Antibody Fv variants against an HTH cro/C1-type domain-containing protein

The target is an HTH cro/C1-type domain-containing protein from Enterobacterales.

Target sequence: MKGIPHAKVRAKLLSDPLSLLAYEEAHREAELALMLQNIREKAGITRTEIALRMGVTPPVVTRIEQNVIKASIHTLERYASACGSKLDIRAIDL

Starting Fv, numbered sequentially along each chain: VH: QVQLQESGPGLVKPSETLSLTCTVSGSSLSSLDIHWVRQPPGKGLEGLGVIYSSGNTYYNSALMSRVTISKDNSKSQVSLKMSSLTAADTAVYYCARERVIRGMDVWGQGTTVTVSS VL: DIQMTQSPSSLSASLGDRVTISCSASQGIRNRLNWYQQKPDGTVKLLIYYASNLQSGVPSRFSGSGSGTDYTLTISSLQPEDIATYYCQQRYDLPLTFGGGTKLEIK

The structures and binding effects described here are a prediction model's estimates, and none has been measured.

1. Once light-chain R32F + L94H is introduced, the starting design becomes a far weaker binder in the prediction. Light-chain Arg32 in CDR-L1 hydrogen-bonds to the backbone of target Ala43 and lies against Gly44, while light-chain Leu94 in CDR-L3 rests on target Glu49. The variant has no reliable pose. Phenylalanine's side chain cannot donate that hydrogen bond, which may matter, but either swap could be responsible. Both are dropped.

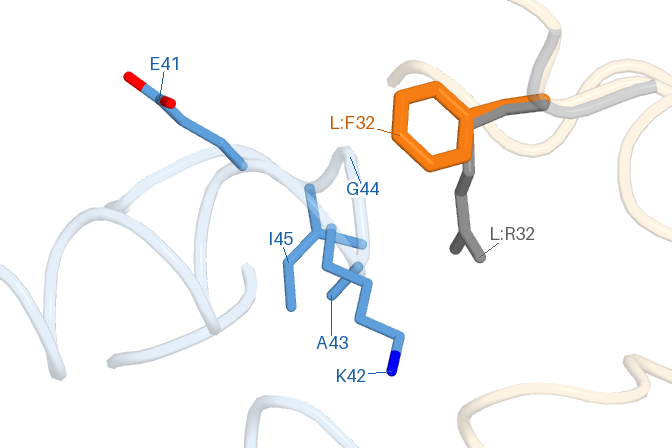
Light-chain R32F, laid onto the earlier pose near target Glu41 to Ile45, with the old side chain gray, the new one orange and target residues blue. Dashes in these pictures mark polar contacts in a single prediction; the description keeps to bonds found in a majority of the models.

2. For the heavy-chain N56S + light-chain Y92D variant, the predicted strength of binding stays about the same. In CDR-H2, serine keeps asparagine's packing and backbone hydrogen bond with target Leu52, so a smaller polar group seems adequate. In CDR-L3, tyrosine only grazes the target's Gly44 to Thr46 loop, and aspartate grazes Gly44 alone. The starting design stays.

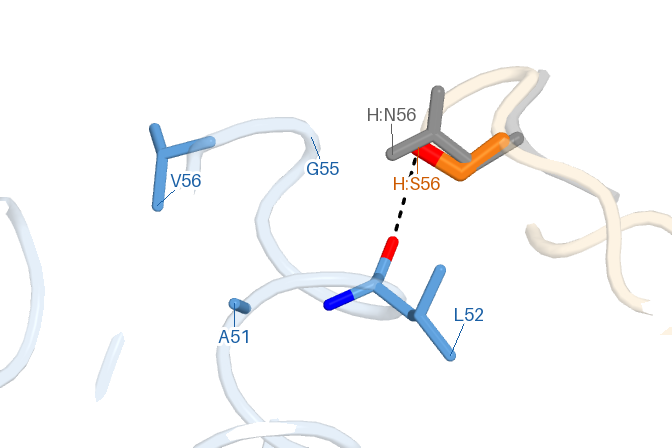
Heavy-chain N56S near target Leu52 and Gly55.

3. Under heavy-chain S54T + light-chain Y50W, predicted affinity goes down. Heavy-chain Ser54 in CDR-H2 bonds to the backbone of target Leu52, whereas threonine bonds to that of Arg53 and meets Met54. In CDR-L2, tryptophan trades tyrosine's hydrogen bond and packing at target Lys42 for contact with Gly44. Packing on target Leu52 and Ala43 also thins elsewhere, perhaps outweighing the gains. Neither swap is kept.

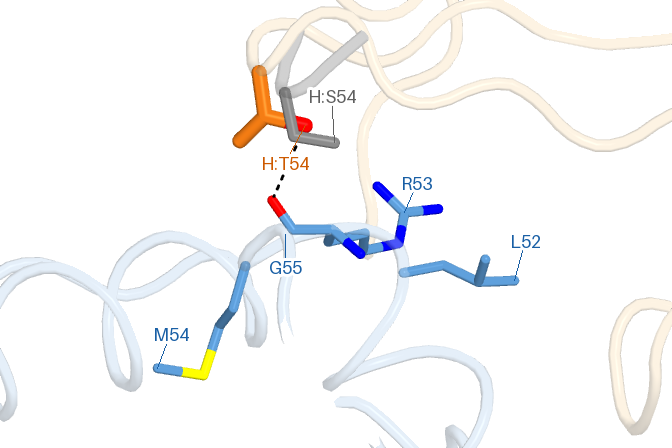
Heavy-chain S54T beside target Leu52, Arg53 and Met54.

4. Think of light-chain Y50Q + R91L as roughly neutral for predicted binding. Glutamine gives up tyrosine's hold on target Lys42. In CDR-L3, leucine removes a positive charge close to target Arg53 but only brushes Ile45 and Glu49. Relief of repulsion may offset the lost contact, or both may matter little. The starting design remains the best so far.

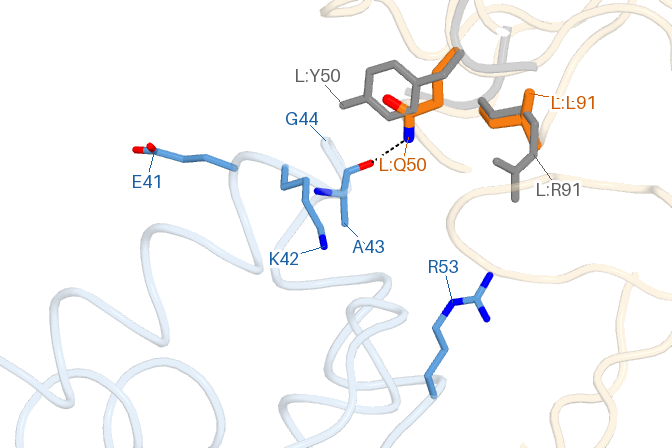
Light-chain Y50Q + R91L with target Glu41 to Gly44 and Arg53.

5. There is reason to expect that heavy-chain V100L + I101P makes binding stronger. In CDR-H3, valine touches target Arg53, Cys83 and Gly84. The longer leucine leaves Gly84 and adds Ala43 and Ile45, apparently filling a largely nonpolar patch between helices more fully. Proline keeps isoleucine's contact with target Ala43 and may stiffen the binder's loop. Heavy-chain Ser54 and Asn56 now bond to the backbone of target Arg53, and light-chain Arg32 shifts a bond from target Ala43 to Gly44. This variant becomes the best design so far.

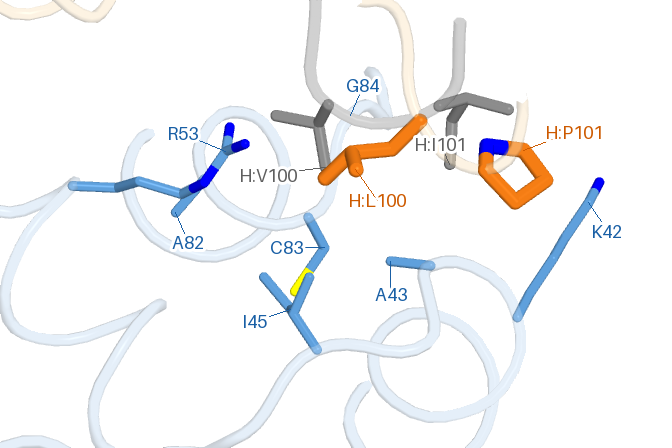
Heavy-chain V100L + I101P among target Ala43, Ile45, Arg53 and Cys83.

6. Consider heavy-chain S54R + light-chain R32L, which is predicted to worsen binding greatly. The original serine bonds to the backbone of target Arg53, and the original arginine to that of Glu41 and Gly44. No dependable pose emerges. The swaps put a bulky cation near target Arg53 and remove a hydrogen-bond donor, either of which could be costly. Both are discarded.

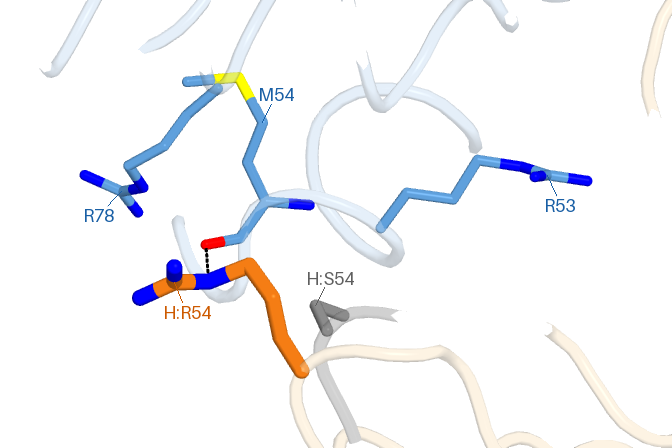
Heavy-chain S54R near target Arg53, Met54 and Arg78.

7. Once heavy-chain P101I + light-chain R91N is introduced, the Fv is expected to be a much weaker binder. In the best design so far, the proline rests on target Ala43, and the arginine forms a salt bridge with target Glu49 despite lying near Arg53. The variant cannot be placed with confidence. Losing the proline's rigidity or the charge pair could explain this, and both residues are retained.

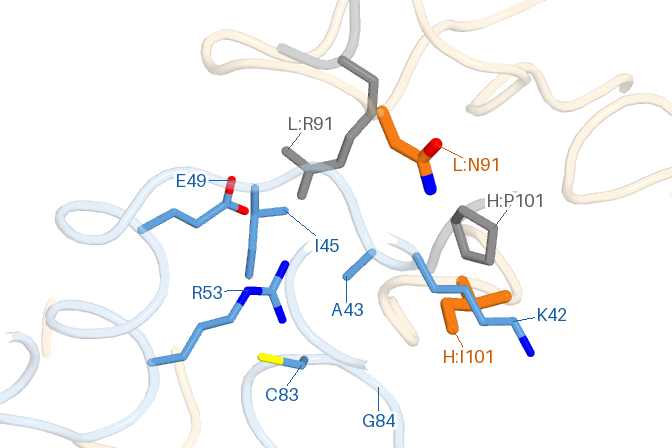
Heavy-chain P101I + light-chain R91N with target Ala43, Glu49 and Arg53.

8. For the heavy-chain Y58A + L100P variant, the computed strength of binding shrinks sharply. Heavy-chain Tyr58 in CDR-H2 covers target Leu52, and heavy-chain Leu100 spans target Ala43, Ile45, Arg53 and Cys83. The new pose is uncertain, but both swaps remove nonpolar surface, and a second consecutive proline may distort CDR-H3. Neither is adopted.

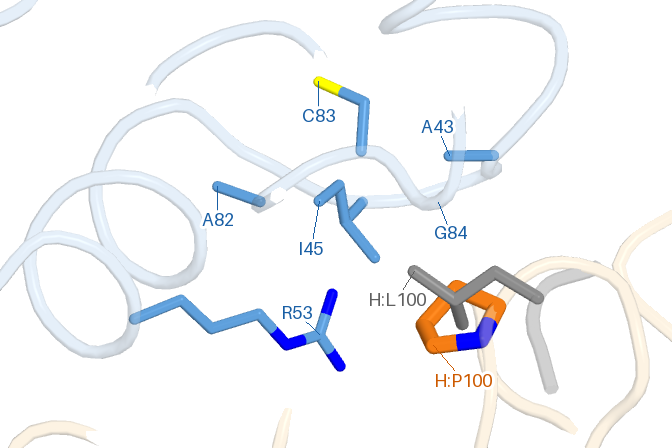
Heavy-chain L100P near target Ala43, Ile45, Arg53 and Cys83.

9. Under heavy-chain Y58W + light-chain Y50E, modelled affinity goes down. Tryptophan covers target Leu52 as tyrosine does. Glutamate makes no lasting contact where tyrosine skims target Glu41, whose like charge may repel it. Light-chain Arg91 also leaves target Glu49 and Arg53 for the backbone of Ala43, losing its salt bridge. The best design so far is unchanged.

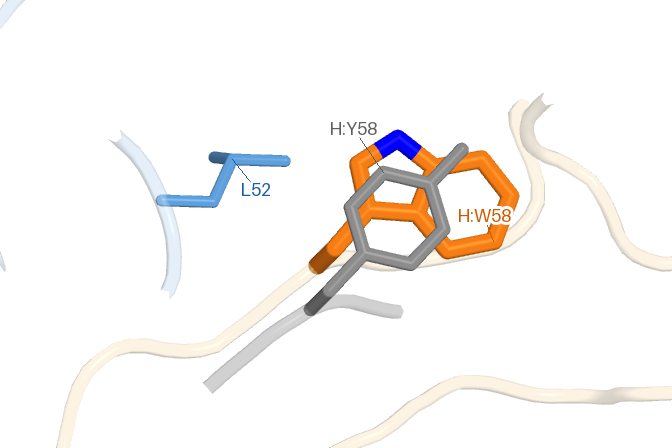
Heavy-chain Y58W beside target Leu52.

10. Think of heavy-chain L100F + light-chain R91K as a large downgrade to predicted binding. Phenylalanine keeps leucine's contacts with target Ile45, Arg53 and Cys83 but exchanges Ala43 for Gly84. Lysine loses the salt bridge to target Glu49 while staying near Arg53, so it seems to keep the repulsion without the compensation. Heavy-chain Ser54 and Asn56 also lose their bonds to target Arg53. The variant is set aside.

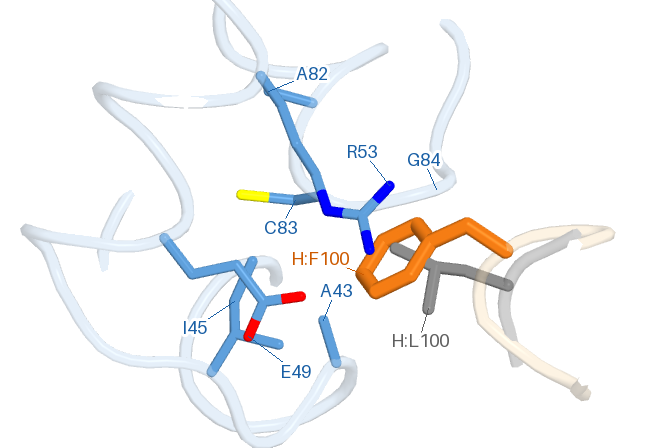
Heavy-chain L100F, with the old binder laid onto the new pose, near target Ile45, Arg53, Cys83 and Gly84.

11. There is reason to expect that heavy-chain L100K + light-chain Y92L makes binding far weaker. The prediction settles on no trustworthy pose. Light-chain Tyr92 has only marginal contact with target Thr46, so suspicion falls on the lysine, which would bring a positive charge into leucine's nonpolar site beside target Arg53. Neither swap carries forward.

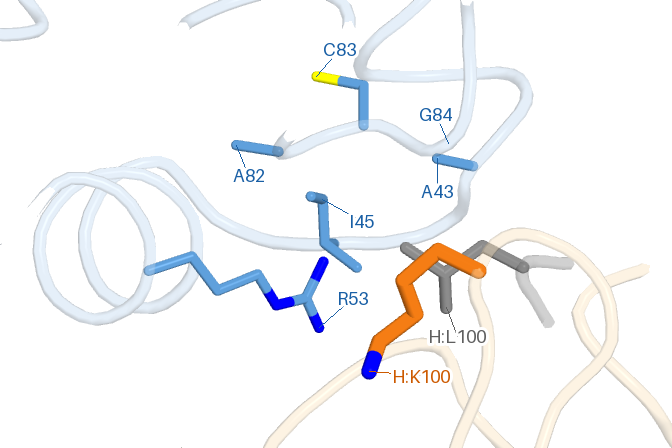
Heavy-chain L100K near target Ile45, Arg53 and Cys83.

12. Consider light-chain Y92K + D93M, which tends to worsen binding in the prediction. Both original CDR-L3 residues brush target Thr46, and neither replacement keeps a steady contact. Heavy-chain Asn56 loses its bond to target Arg53. Light-chain Arg30 and Arg32 gain salt bridges to target Glu41, but exposed charge pairs are often worth little in water. The swaps are dropped.

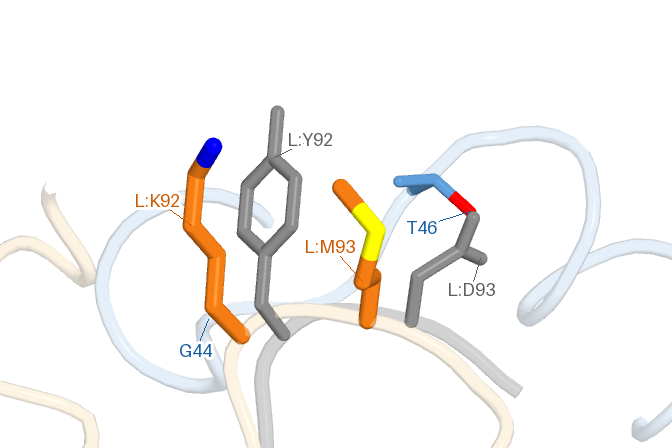
Light-chain Y92K + D93M near target Gly44 and Thr46.

13. Once heavy-chain Y52W + Y58F is introduced, the Fv becomes a tighter binder in the prediction. In CDR-H2, heavy-chain Tyr52 lies on target Arg53 alone, whereas the broader tryptophan covers Leu52 as well. Phenylalanine preserves tyrosine's packing on target Leu52, suggesting that the hydroxyl is dispensable. Fuller coverage of this helix plausibly explains the gain, and the pair joins the best design so far.

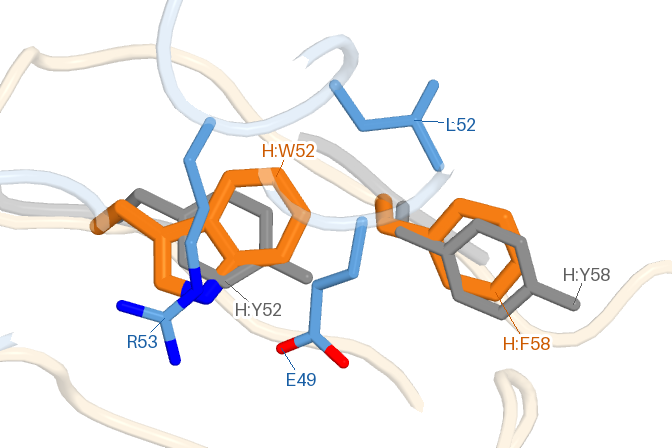
Heavy-chain Y52W + Y58F with target Glu49, Leu52 and Arg53.

14. For the light-chain Y50F + Y92L variant, the predicted strength of binding persists with little change. Phenylalanine skims target Glu41, Lys42 and Gly44, where tyrosine skims only Glu41. Light-chain Tyr92 by now rests against target Thr46, which leucine merely grazes. Leucine's apparent tolerance here points further to the lysine as the problem in variant 11. Both tyrosines stay.

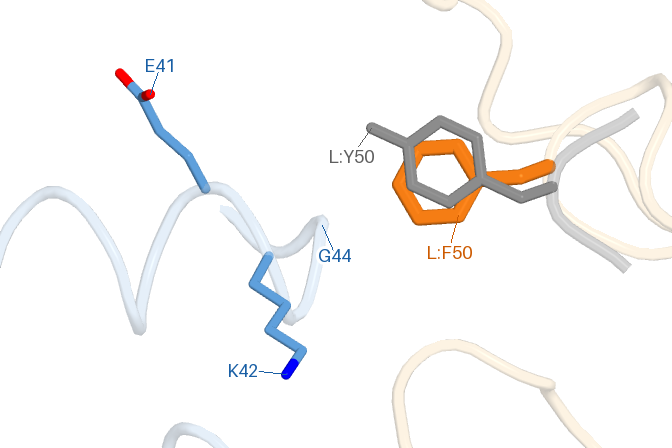
Light-chain Y50F near target Glu41, Lys42 and Gly44.

15. Under light-chain Y50W + Y92W, predicted affinity goes up. Light-chain Trp50 settles on target Gly44, and light-chain Trp92 extends tyrosine's contact with target Thr46 across Gly44 and Ile45. Glycine leaves the backbone exposed, which suits flat rings. Light-chain Arg32 regains its bond to target Ala43, while heavy-chain Leu100 loses contact there. Since Y50W also appears in the weaker variant 3, the gain may depend on Trp92 or on the swaps kept since then. This becomes the best design so far.

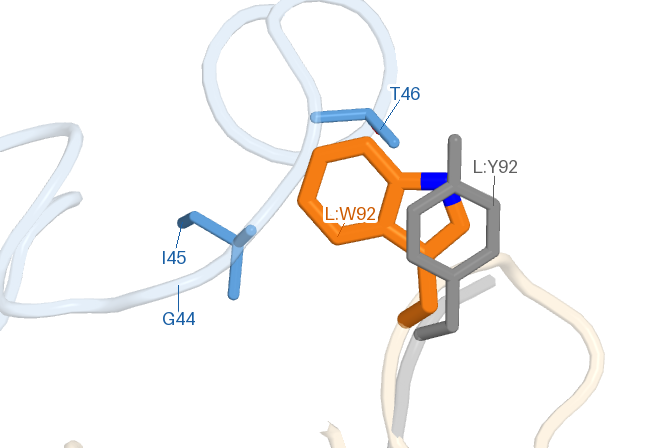
Light-chain Y92W beside target Gly44, Ile45 and Thr46.

16. Think of heavy-chain P101E + light-chain W92N as a downgrade to predicted binding. Glutamate gives up proline's packing on target Ala43 and only brushes Lys42, forming no salt bridge. Asparagine reduces tryptophan's coverage of the target loop to a faint touch on Thr46. The lost packing probably outweighs the return of heavy-chain Leu100 to target Ala43. Neither swap is kept.

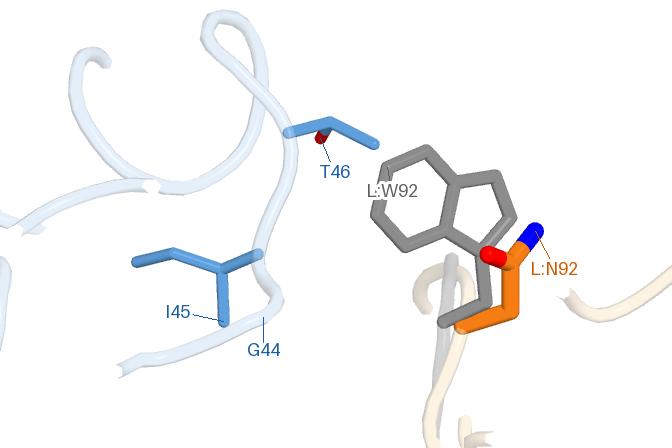
Light-chain W92N beside target Gly44, Ile45 and Thr46.

17. There is reason to expect that heavy-chain D33N + L100Y makes binding much weaker. Heavy-chain Asp33 in CDR-H1 forms a salt bridge with target Arg53, and heavy-chain Leu100 nestles against target Ile45, Arg53 and Cys83. The variant yields no credible pose. Asparagine removes the charge and tyrosine may crowd the site, but their effects cannot be separated. Both are discarded.

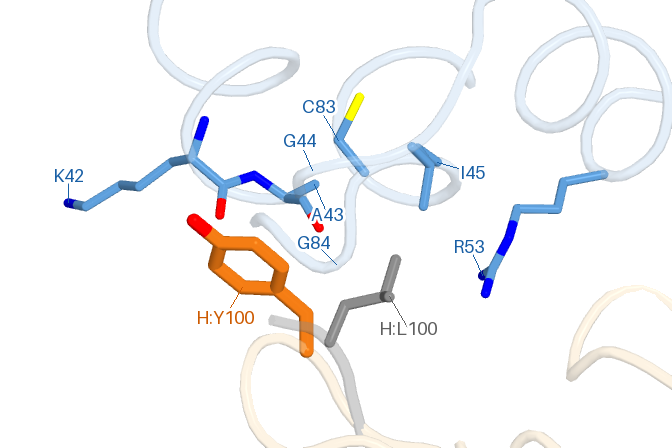
Heavy-chain L100Y, laid onto the earlier pose, near target Ile45, Arg53 and Cys83.

The best design overall is variant 15, carrying heavy-chain Y52W + Y58F + V100L + I101P and light-chain Y50W + Y92W. It has a confidently modelled interface and is predicted to bind far better than the starting design.

Final sequence: VH: QVQLQESGPGLVKPSETLSLTCTVSGSSLSSLDIHWVRQPPGKGLEGLGVIWSSGNTFYNSALMSRVTISKDNSKSQVSLKMSSLTAADTAVYYCARERLPRGMDVWGQGTTVTVSS VL: DIQMTQSPSSLSASLGDRVTISCSASQGIRNRLNWYQQKPDGTVKLLIYWASNLQSGVPSRFSGSGSGTDYTLTISSLQPEDIATYYCQQRWDLPLTFGGGTKLEIK

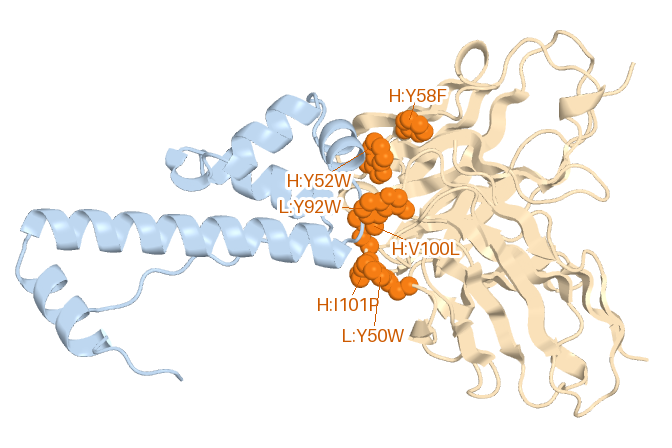
The whole final complex, with the target pale blue, the binder pale orange and side chains that differ from the start as orange spheres.

Because every variant pairs two swaps, preferences at single positions are inferences. Around target Leu52 and Arg53, the predictions favor an acidic partner at heavy-chain 33, tryptophan and phenylalanine at heavy-chain 52 and 58, and small hydrogen-bond donors at heavy-chain 54 and 56. For the patch at target Ala43, Ile45 and Cys83, they favor leucine followed by proline at heavy-chain 100 and 101.

Along the target's Gly44 to Thr46 loop, they favor tryptophans at light-chain 50 and 92 together, with light-chain Arg32 bonding to the backbone. Light-chain Asp93 and Leu94 rest on target Thr46 and Glu49. Light-chain Arg91 appears worth keeping once it pairs with target Glu49, although an earlier variant does as well without it.

The predictions argue against aromatic, charged or proline residues at heavy-chain 100, nonpolar replacements for light-chain Arg32, and new positive charges near target Arg53. Overall, they favor close nonpolar packing on this target's helices and loop, supported by hydrogen bonds to its exposed backbone.